# Side-chain replacements in an antibody Fv against EntH

The target is the proofreading thioesterase EntH from Escherichia coli O6:H1.

Target sequence: MIWKRHLTLDELNATSDNTMVAHLGIVYTRLGDDVLEAEMPVDTRTHQPFGLLHGGASAALAETLGSMAGFMMTRDGQCVVGTELNATHHRPVSEGKVRGVCQPLHLGRQNQSWEIVVFDEQGRRCCTCRLGTAVLG

Starting Fv, with each chain numbered sequentially: VH: QVQLQESGPGLVKPSETLSLTCTVSGGLDRYSSWSWVRQPPGKGLEWIGYIFYSGKAYYNPSLKSRLTISVDMSKSQFSLTLSSATAADTAVYYCARRSFLSPESGLAYWGQGTLVTVSS VL: DIVMTQSPLSLPVTPGEPASISCRSSQSLSDEIFQGRVAWYLQKPGQSPQLLIYLASKRASGVPDRFSGSGSGTDFTLKISRVEAEDVGVYYCMQQLNSPYTFGQGTRLEIK

This is the structural model for those sequences.
Amino acid sequence: MIWKRHLTLDELNATSDNTMVAHLGIVYTRLGDDVLEAEMPVDTRTHQPFGLLHGGASAALAETLGSMAGFMMTRDGQCVVGTELNATHHRPVSEGKVRGVCQPLHLGRQNQSWEIVVFDEQGRRCCTCRLGTAVLG
Amino acid sequence: QVQLQESGPGLVKPSETLSLTCTVSGGLDRYSSWSWVRQPPGKGLEWIGYIFYSGKAYYNPSLKSRLTISVDMSKSQFSLTLSSATAADTAVYYCARRSFLSPESGLAYWGQGTLVTVSS
Amino acid sequence: DIVMTQSPLSLPVTPGEPASISCRSSQSLSDEIFQGRVAWYLQKPGQSPQLLIYLASKRASGVPDRFSGSGSGTDFTLKISRVEAEDVGVYYCMQQLNSPYTFGQGTRLEIK
């Protein structure tokens, strides 16, 4: 288990209220030893104009997961800020929900790198993301 | 250092509303949950509920129908109201804080507590 | 609601001797990451509760190493290796796995 902060799923989800995270319907669903997962609906909240999951919504899911995971890797007095996000979109999704899976690539003292992979309900890879974060404090 | 202080009337008449406020030195931050816990005289601790910075609150189901917890960011305060008070609501009321910035996942910061007596 | 049952409810101890307090939950408090989402508090006479142990076995800041927690699933134990006079008070376990969070009934530790 890698986490330095010990939030519950209820606590993680409560941080989302009155934010873009809640507006997009993103819900954290699993916290494992080295993984954080969330689901996001594919509906009018997250659709692009032609009825497919907006690429920006997938990026928002990835940023959300990587930033929260990065926060849970900090100590008292520290926080994280995103420095860069890369997203490669592989498959369209038109309905249902997607699942984002966040795992660490590098956990440095001042910089972190996270991989977030977005899957459809059939388990197919729909988006591959990398988030860099800086540790402040 | 975060410090918590409960305030409110020490005596409440039956059927009236019990109201308490917790003032938080250093302010309410988005990385904490803010709890109420009570202890009837000579008895154990009972969790009442907690609230996040956003105003989202979670309540003990046994009290939920009478209970409101709220937050006022501008005053660095969070509050408890319990309507239709009865003698069973007589207790010492504590406010407490859990910080998500701390590795300690319990209620690490407590107020001094304030006794509220429900009596005619 | 998860019921937390402590035993014993009263614990007279001779100074310098060990003490052990049990807490049993009506449901497993283990999850994928942790052996138990349970905390232990001490309420000294006339004082507010203070956090001793979190996540079943981790000591809070400033808590002497004579205090230790253990357990998993539904069974948890707080141990004091050598009781001191300042340890007098009521000990509570509390689960933080599911809302509503619940306390045990308390164990009163006294010096005999």

All structures and effects here are computed predictions rather than measurements.

## Mutant 1

The predicted verdict on heavy-chain F52T, S54I and S105P with light-chain I33V is sharply reduced binding. In the incumbent, still the starting design, heavy-chain Phe52 rests on target Glu11 and Ala14, and Ser54 hydrogen-bonds to target Asp17. Threonine offers less surface and isoleucine lacks a hydroxyl, but the mutant has no reliable pose to confirm either explanation.

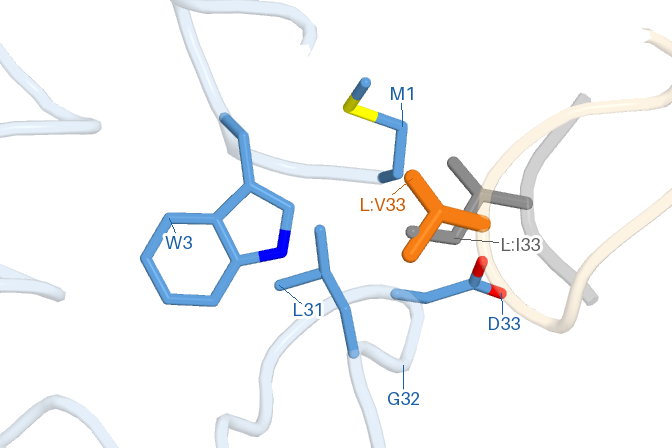
Light-chain I33V near target Met1, Leu31 and Gly32, with the old side chain gray, the new one orange and target residues blue. These views use one predicted model apiece and draw its polar contacts as dashes; the text counts only contacts that most of the models share.

## Mutant 2

Following heavy-chain Y58G, L101R, S102D and P103A, the modelled complex shows severely impaired binding. Leu101 in CDR-H3 normally meets target Phe71, while the other replaced residues only graze the target. A charged arginine may suit that greasy contact poorly, though the mutant's placement is uncertain.

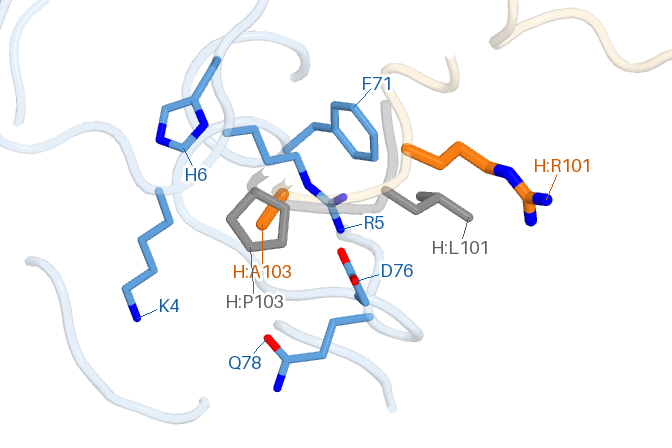
Heavy-chain L101R and P103A beside target Arg5, His6, Phe71 and Asp76.

## Mutant 3

The predicted interface after heavy-chain F52M, Y58G, F100W and P103S is plausibly far less stable. The incumbent's Phe52 and Phe100 both lean on target Glu11, with Phe100 also reaching Leu7. Reshaping both may spoil the fit, but no dependable pose shows how.

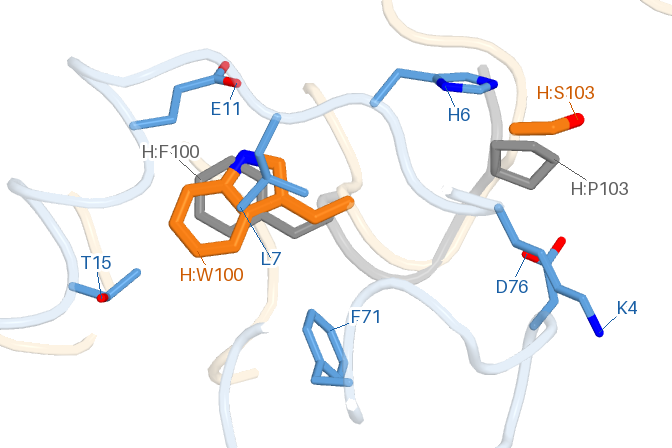
Heavy-chain F100W and P103S with target Leu7, Glu11, Phe71 and Asp76.

## Mutant 4

By the model's reckoning, the mutant with heavy-chain Y50F and F100H and light-chain R37H and L55V is a much weaker binder than the incumbent. Heavy-chain Phe100, light-chain Arg37 and light-chain Leu55 ordinarily cover target Leu7, Thr8 and His6, respectively. Smaller side chains could loosen that cover, although the new contacts are unresolved.

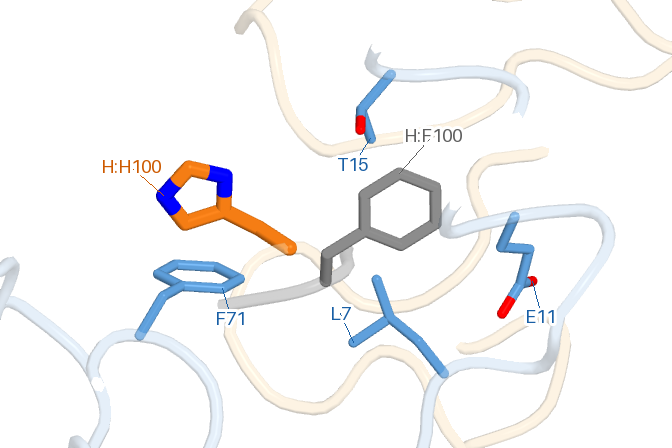
Heavy-chain F100H, overlaid on the incumbent's pose, near target Leu7, Glu11 and Phe71.

## Mutant 5

For heavy-chain F52Y, S54T and F100G with light-chain R37N, the computed verdict is greatly reduced binding. Glycine removes the side chain lying on target Leu7 and Glu11, and asparagine shortens the one touching Thr8. Without a credible pose, these changes cannot be separated from the milder CDR-H2 replacements.

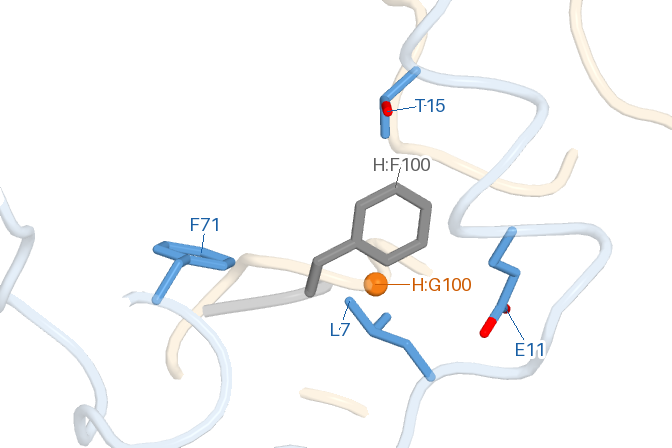
Heavy-chain F100G beside target Leu7, Glu11, Thr15 and Phe71.

## Mutant 6

Following heavy-chain S54F and P103Q, the complex is predicted to bind far more weakly. Phenylalanine cannot reproduce Ser54's hydrogen bond to target Asp17, and glutamine relaxes proline's restraint on CDR-H3. Either could matter, and the model finds no convincing placement.

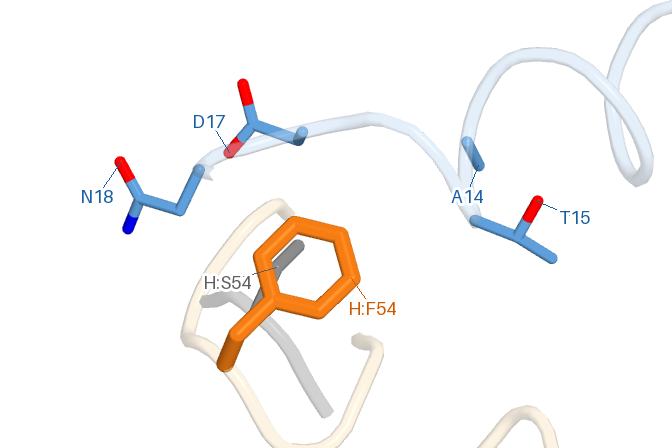
Heavy-chain S54F, superimposed on the incumbent's pose, near target Ala14, Asp17 and Asn18.

## Mutant 7

After heavy-chain S54Y, L101W and P103A with light-chain F34H, the modelled interface is plausibly much less stable. Bulky rings replace the heavy-chain residues facing target Asp17 and Phe71, while light-chain position 34, against target Met1 and His6, becomes more polar. Crowding is possible, but the pose is too uncertain to tell.

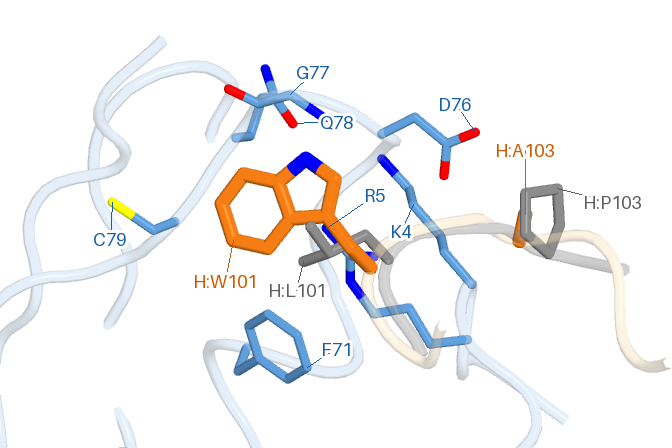
Heavy-chain L101W and P103A among target Arg5, Phe71, Asp76 and Gln78.

## Mutant 8

The model rates the heavy-chain R98S and S102E mutant a far weaker binder than the incumbent. Arg98 forms a salt bridge with target Glu11 and a hydrogen bond to the His6 backbone; serine lacks both its charge and its reach. Glu102 might also repel nearby target Asp76. No trustworthy pose distinguishes these possibilities.

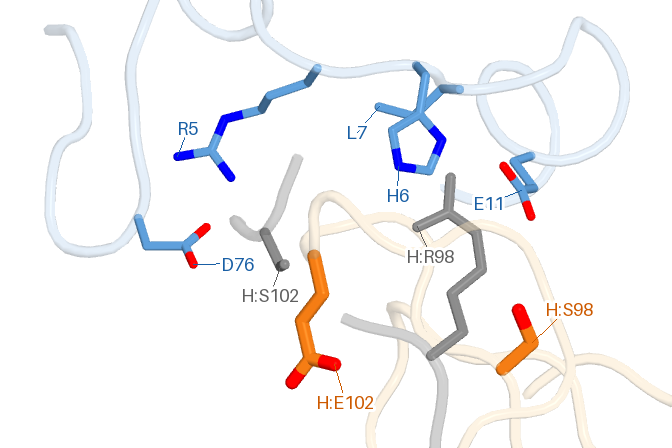
Heavy-chain R98S and S102E near target His6, Glu11 and Asp76.

## Mutant 9

The predicted verdict on heavy-chain F100L and S102G with light-chain E32S and F34L is heavily reduced binding. The replacements remove light-chain Glu32's charge pairing with target Arg30, shrink two aromatic contacts and make CDR-H3 more flexible. The mutant docks inconclusively, leaving the cause open.

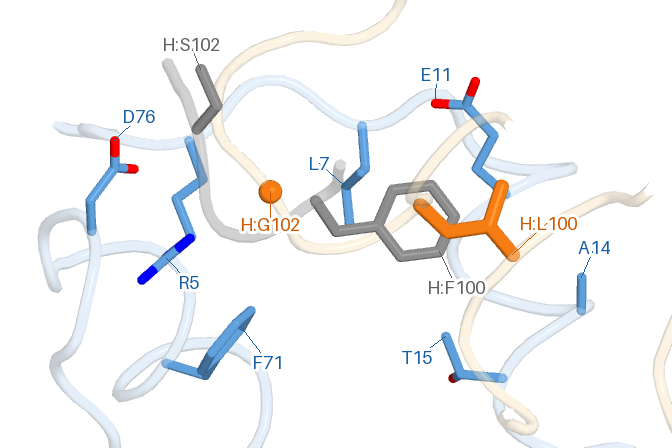
Heavy-chain F100L and S102G with target Arg5, Leu7, Glu11 and Asp76.

## Mutant 10

Following heavy-chain R98K, F100W, L101I and S102V, the computed complex shows badly impaired binding. All lie in CDR-H3. Lysine keeps the charge but may not span target Glu11 and the His6 backbone as arginine does, while the other replacements could distort the loop. Its new position is unresolved.

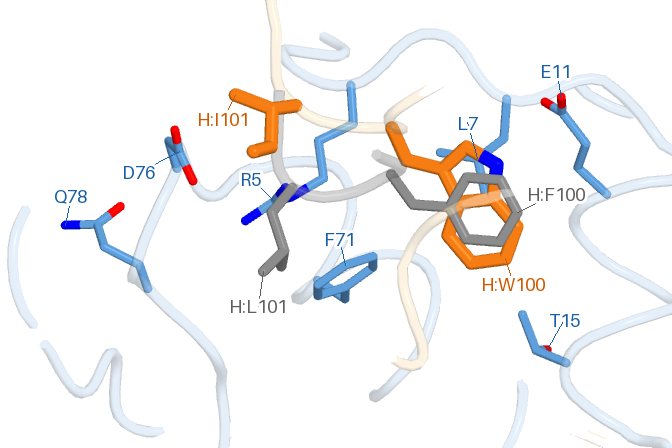
Heavy-chain F100W and L101I beside target Arg5, Leu7, Glu11 and Phe71.

## Mutant 11

With light-chain E32I, F34W, R37Q and Y54S, the predicted interface is plausibly far less stable. The original CDR-L1 residues meet target Arg30, Met1, His6 and Thr8, and framework Tyr54 brushes His6. Much of the light-chain surface changes at once, and no reliable pose identifies a cause.

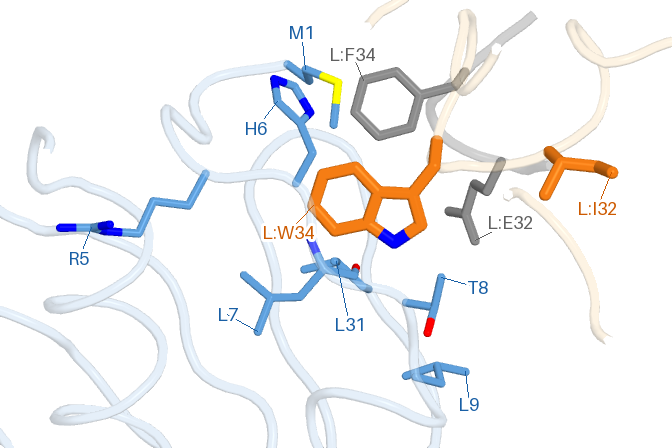
Light-chain F34W and E32I near target Met1, His6, Thr8 and Leu31.

## Mutant 12

By the model's reckoning, the mutant with heavy-chain P103E and light-chain I33V is a stronger binder than the incumbent. Val33 keeps isoleucine's contacts with target Met1, Leu31 and Gly32. Where Pro103 only skimmed the surface, Glu103 forms a salt bridge with target Arg75 and hydrogen-bonds to the Asp76 backbone, while its own backbone bonds to His6 and Asp76.

This network probably outweighs the nearby like charge of Asp76, although P103E is not tested alone. Elsewhere, heavy-chain Tyr53 gains a hydrogen bond to the target Asp17 backbone, and Lys56 eases away from that residue. Both replacements carry forward.

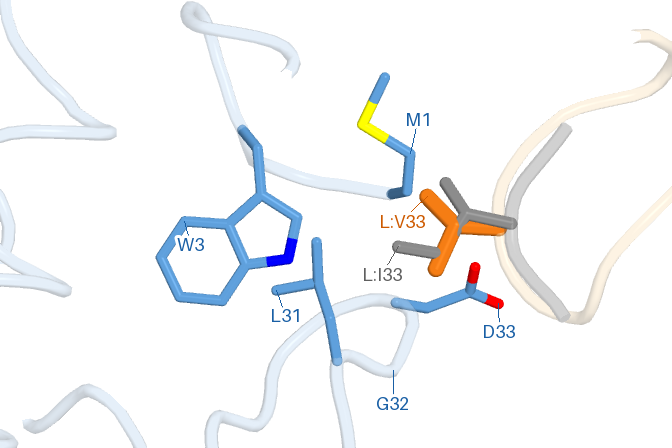
Light-chain I33V beside target Met1, Trp3, Leu31 and Gly32.

## Mutant 13

The computed verdict on heavy-chain S33Y, F52Y and K56R with light-chain E32Q is greatly improved binding. In CDR-H1, Ser33 made no steady contact, whereas Tyr33 reaches target Glu11 and Ala14 and hydrogen-bonds to Asp10, as heavy-chain Tyr50 now also does. Tyr52 trades target Glu11 for Thr15 and Asp17 while keeping Ala14. Arg56 lies against Ala14 and forms a salt bridge with Asp17, which lysine scarcely touched.

Light-chain Gln32 gives up the salt bridge to target Arg30, and the hydrogen bond to the target His6 backbone passes from heavy-chain Arg98 to light-chain Arg37. Fuller coverage of the target's helix around Ala14 probably explains the gain, and all four replacements enter the incumbent.

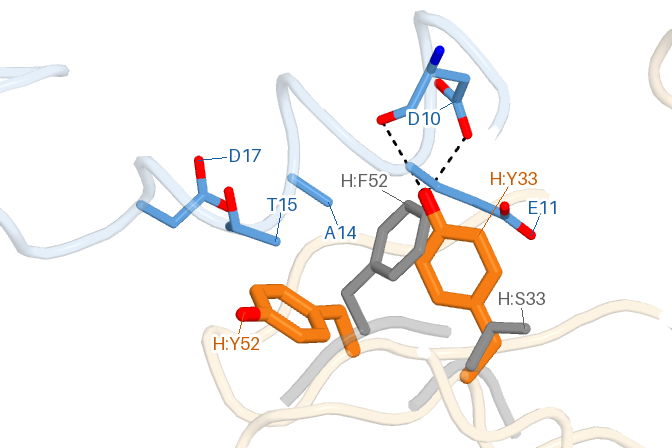
Heavy-chain F52Y and S33Y with target Asp10, Glu11, Ala14 and Asp17.

## Mutant 14

Following heavy-chain Y58A, F100L and L101M with light-chain R37W, the modelled complex shows improved binding. Light-chain Trp37 loses arginine's hydrogen bond but spreads across target His6, Leu7 and Thr8. Heavy-chain Arg98 regains its bond to the His6 backbone, and light-chain Phe34 adds contact with target Leu31.

On the heavy chain, Leu100 keeps target Glu11 but releases Leu7 and Thr15. Met101 preserves the Phe71 contact and the backbone bond to target Arg5, and position 58 stays clear of the target. The hydrogen bonds to target Asp10 disappear. Broader packing by tryptophan may compensate, though its contribution is not isolated. This mutant becomes the incumbent.

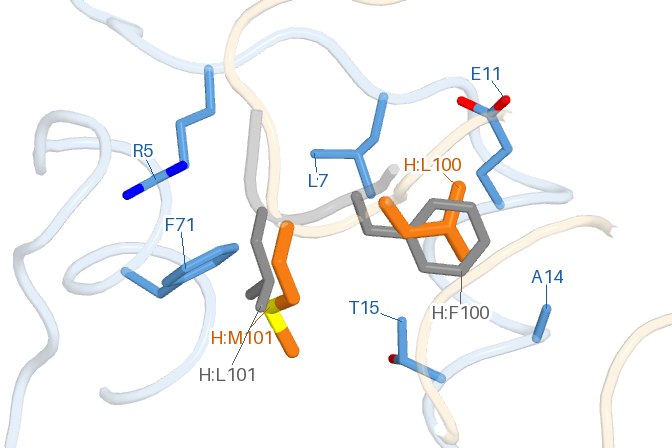
Heavy-chain F100L and L101M near target Arg5, Leu7, Glu11 and Phe71.

## Mutant 15

The predicted interface after heavy-chain Y52P, R56L and L100P with light-chain W37N is plausibly much less stable. Leucine cannot maintain Arg56's salt bridge to target Asp17, asparagine lacks Trp37's broad face for target His6 through Thr8, and the prolines may bend CDR-H2 and CDR-H3. No dependable pose emerges, and the incumbent stays.

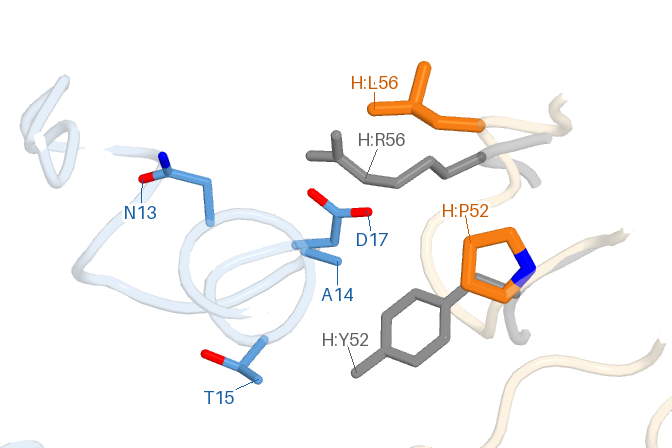
Heavy-chain R56L and Y52P, laid onto the incumbent's pose, near target Ala14, Thr15 and Asp17.

## What the predictions favor

The best design is mutant 14, which combines its own replacements with those of mutants 12 and 13. It has a confidently modelled interface and is predicted to bind far better than the start.

Final sequence: VH: QVQLQESGPGLVKPSETLSLTCTVSGGLDRYSYWSWVRQPPGKGLEWIGYIYYSGRAAYNPSLKSRLTISVDMSKSQFSLTLSSATAADTAVYYCARRSLMSEESGLAYWGQGTLVTVSS VL: DIVMTQSPLSLPVTPGEPASISCRSSQSLSDQVFQGWVAWYLQKPGQSPQLLIYLASKRASGVPDRFSGSGSGTDFTLKISRVEAEDVGVYYCMQQLNSPYTFGQGTRLEIK

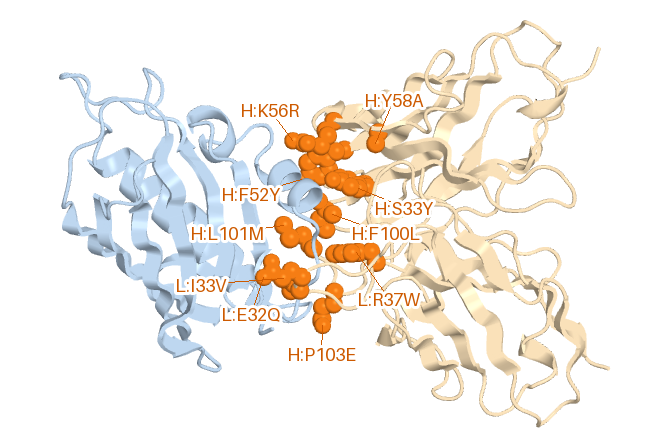
The final complex, with the target pale blue, the binder pale orange and side chains that differ from the start as orange spheres.

Along the target's Glu11–Asp17 stretch, the predictions favor heavy-chain tyrosines at 33 and 52 over Ala14, arginines at 98 and 56 paired with Glu11 and Asp17, and a small hydrogen-bonding serine at 54. In CDR-H3, they favor moderately sized hydrophobic residues at 100 and 101, against target Glu11 and Phe71, and glutamate at 103 toward Arg75.

On the light chain, they favor nonpolar cover for the target's N-terminal loop and Leu31, supplied by Val33, Phe34, Trp37 and Leu55. The salt bridge to target Arg30 and the hydrogen bonds to Asp10 appear dispensable.

The predictions discourage replacing heavy-chain Ser54, Arg98 or Ser102, or light-chain Phe34, and placing glycine, proline or tryptophan at heavy-chain 100. These cautions come from combined replacements, so they remain tentative: heavy-chain F52Y and F100L and light-chain I33V each appear in a much poorer mutant as well as in the best design.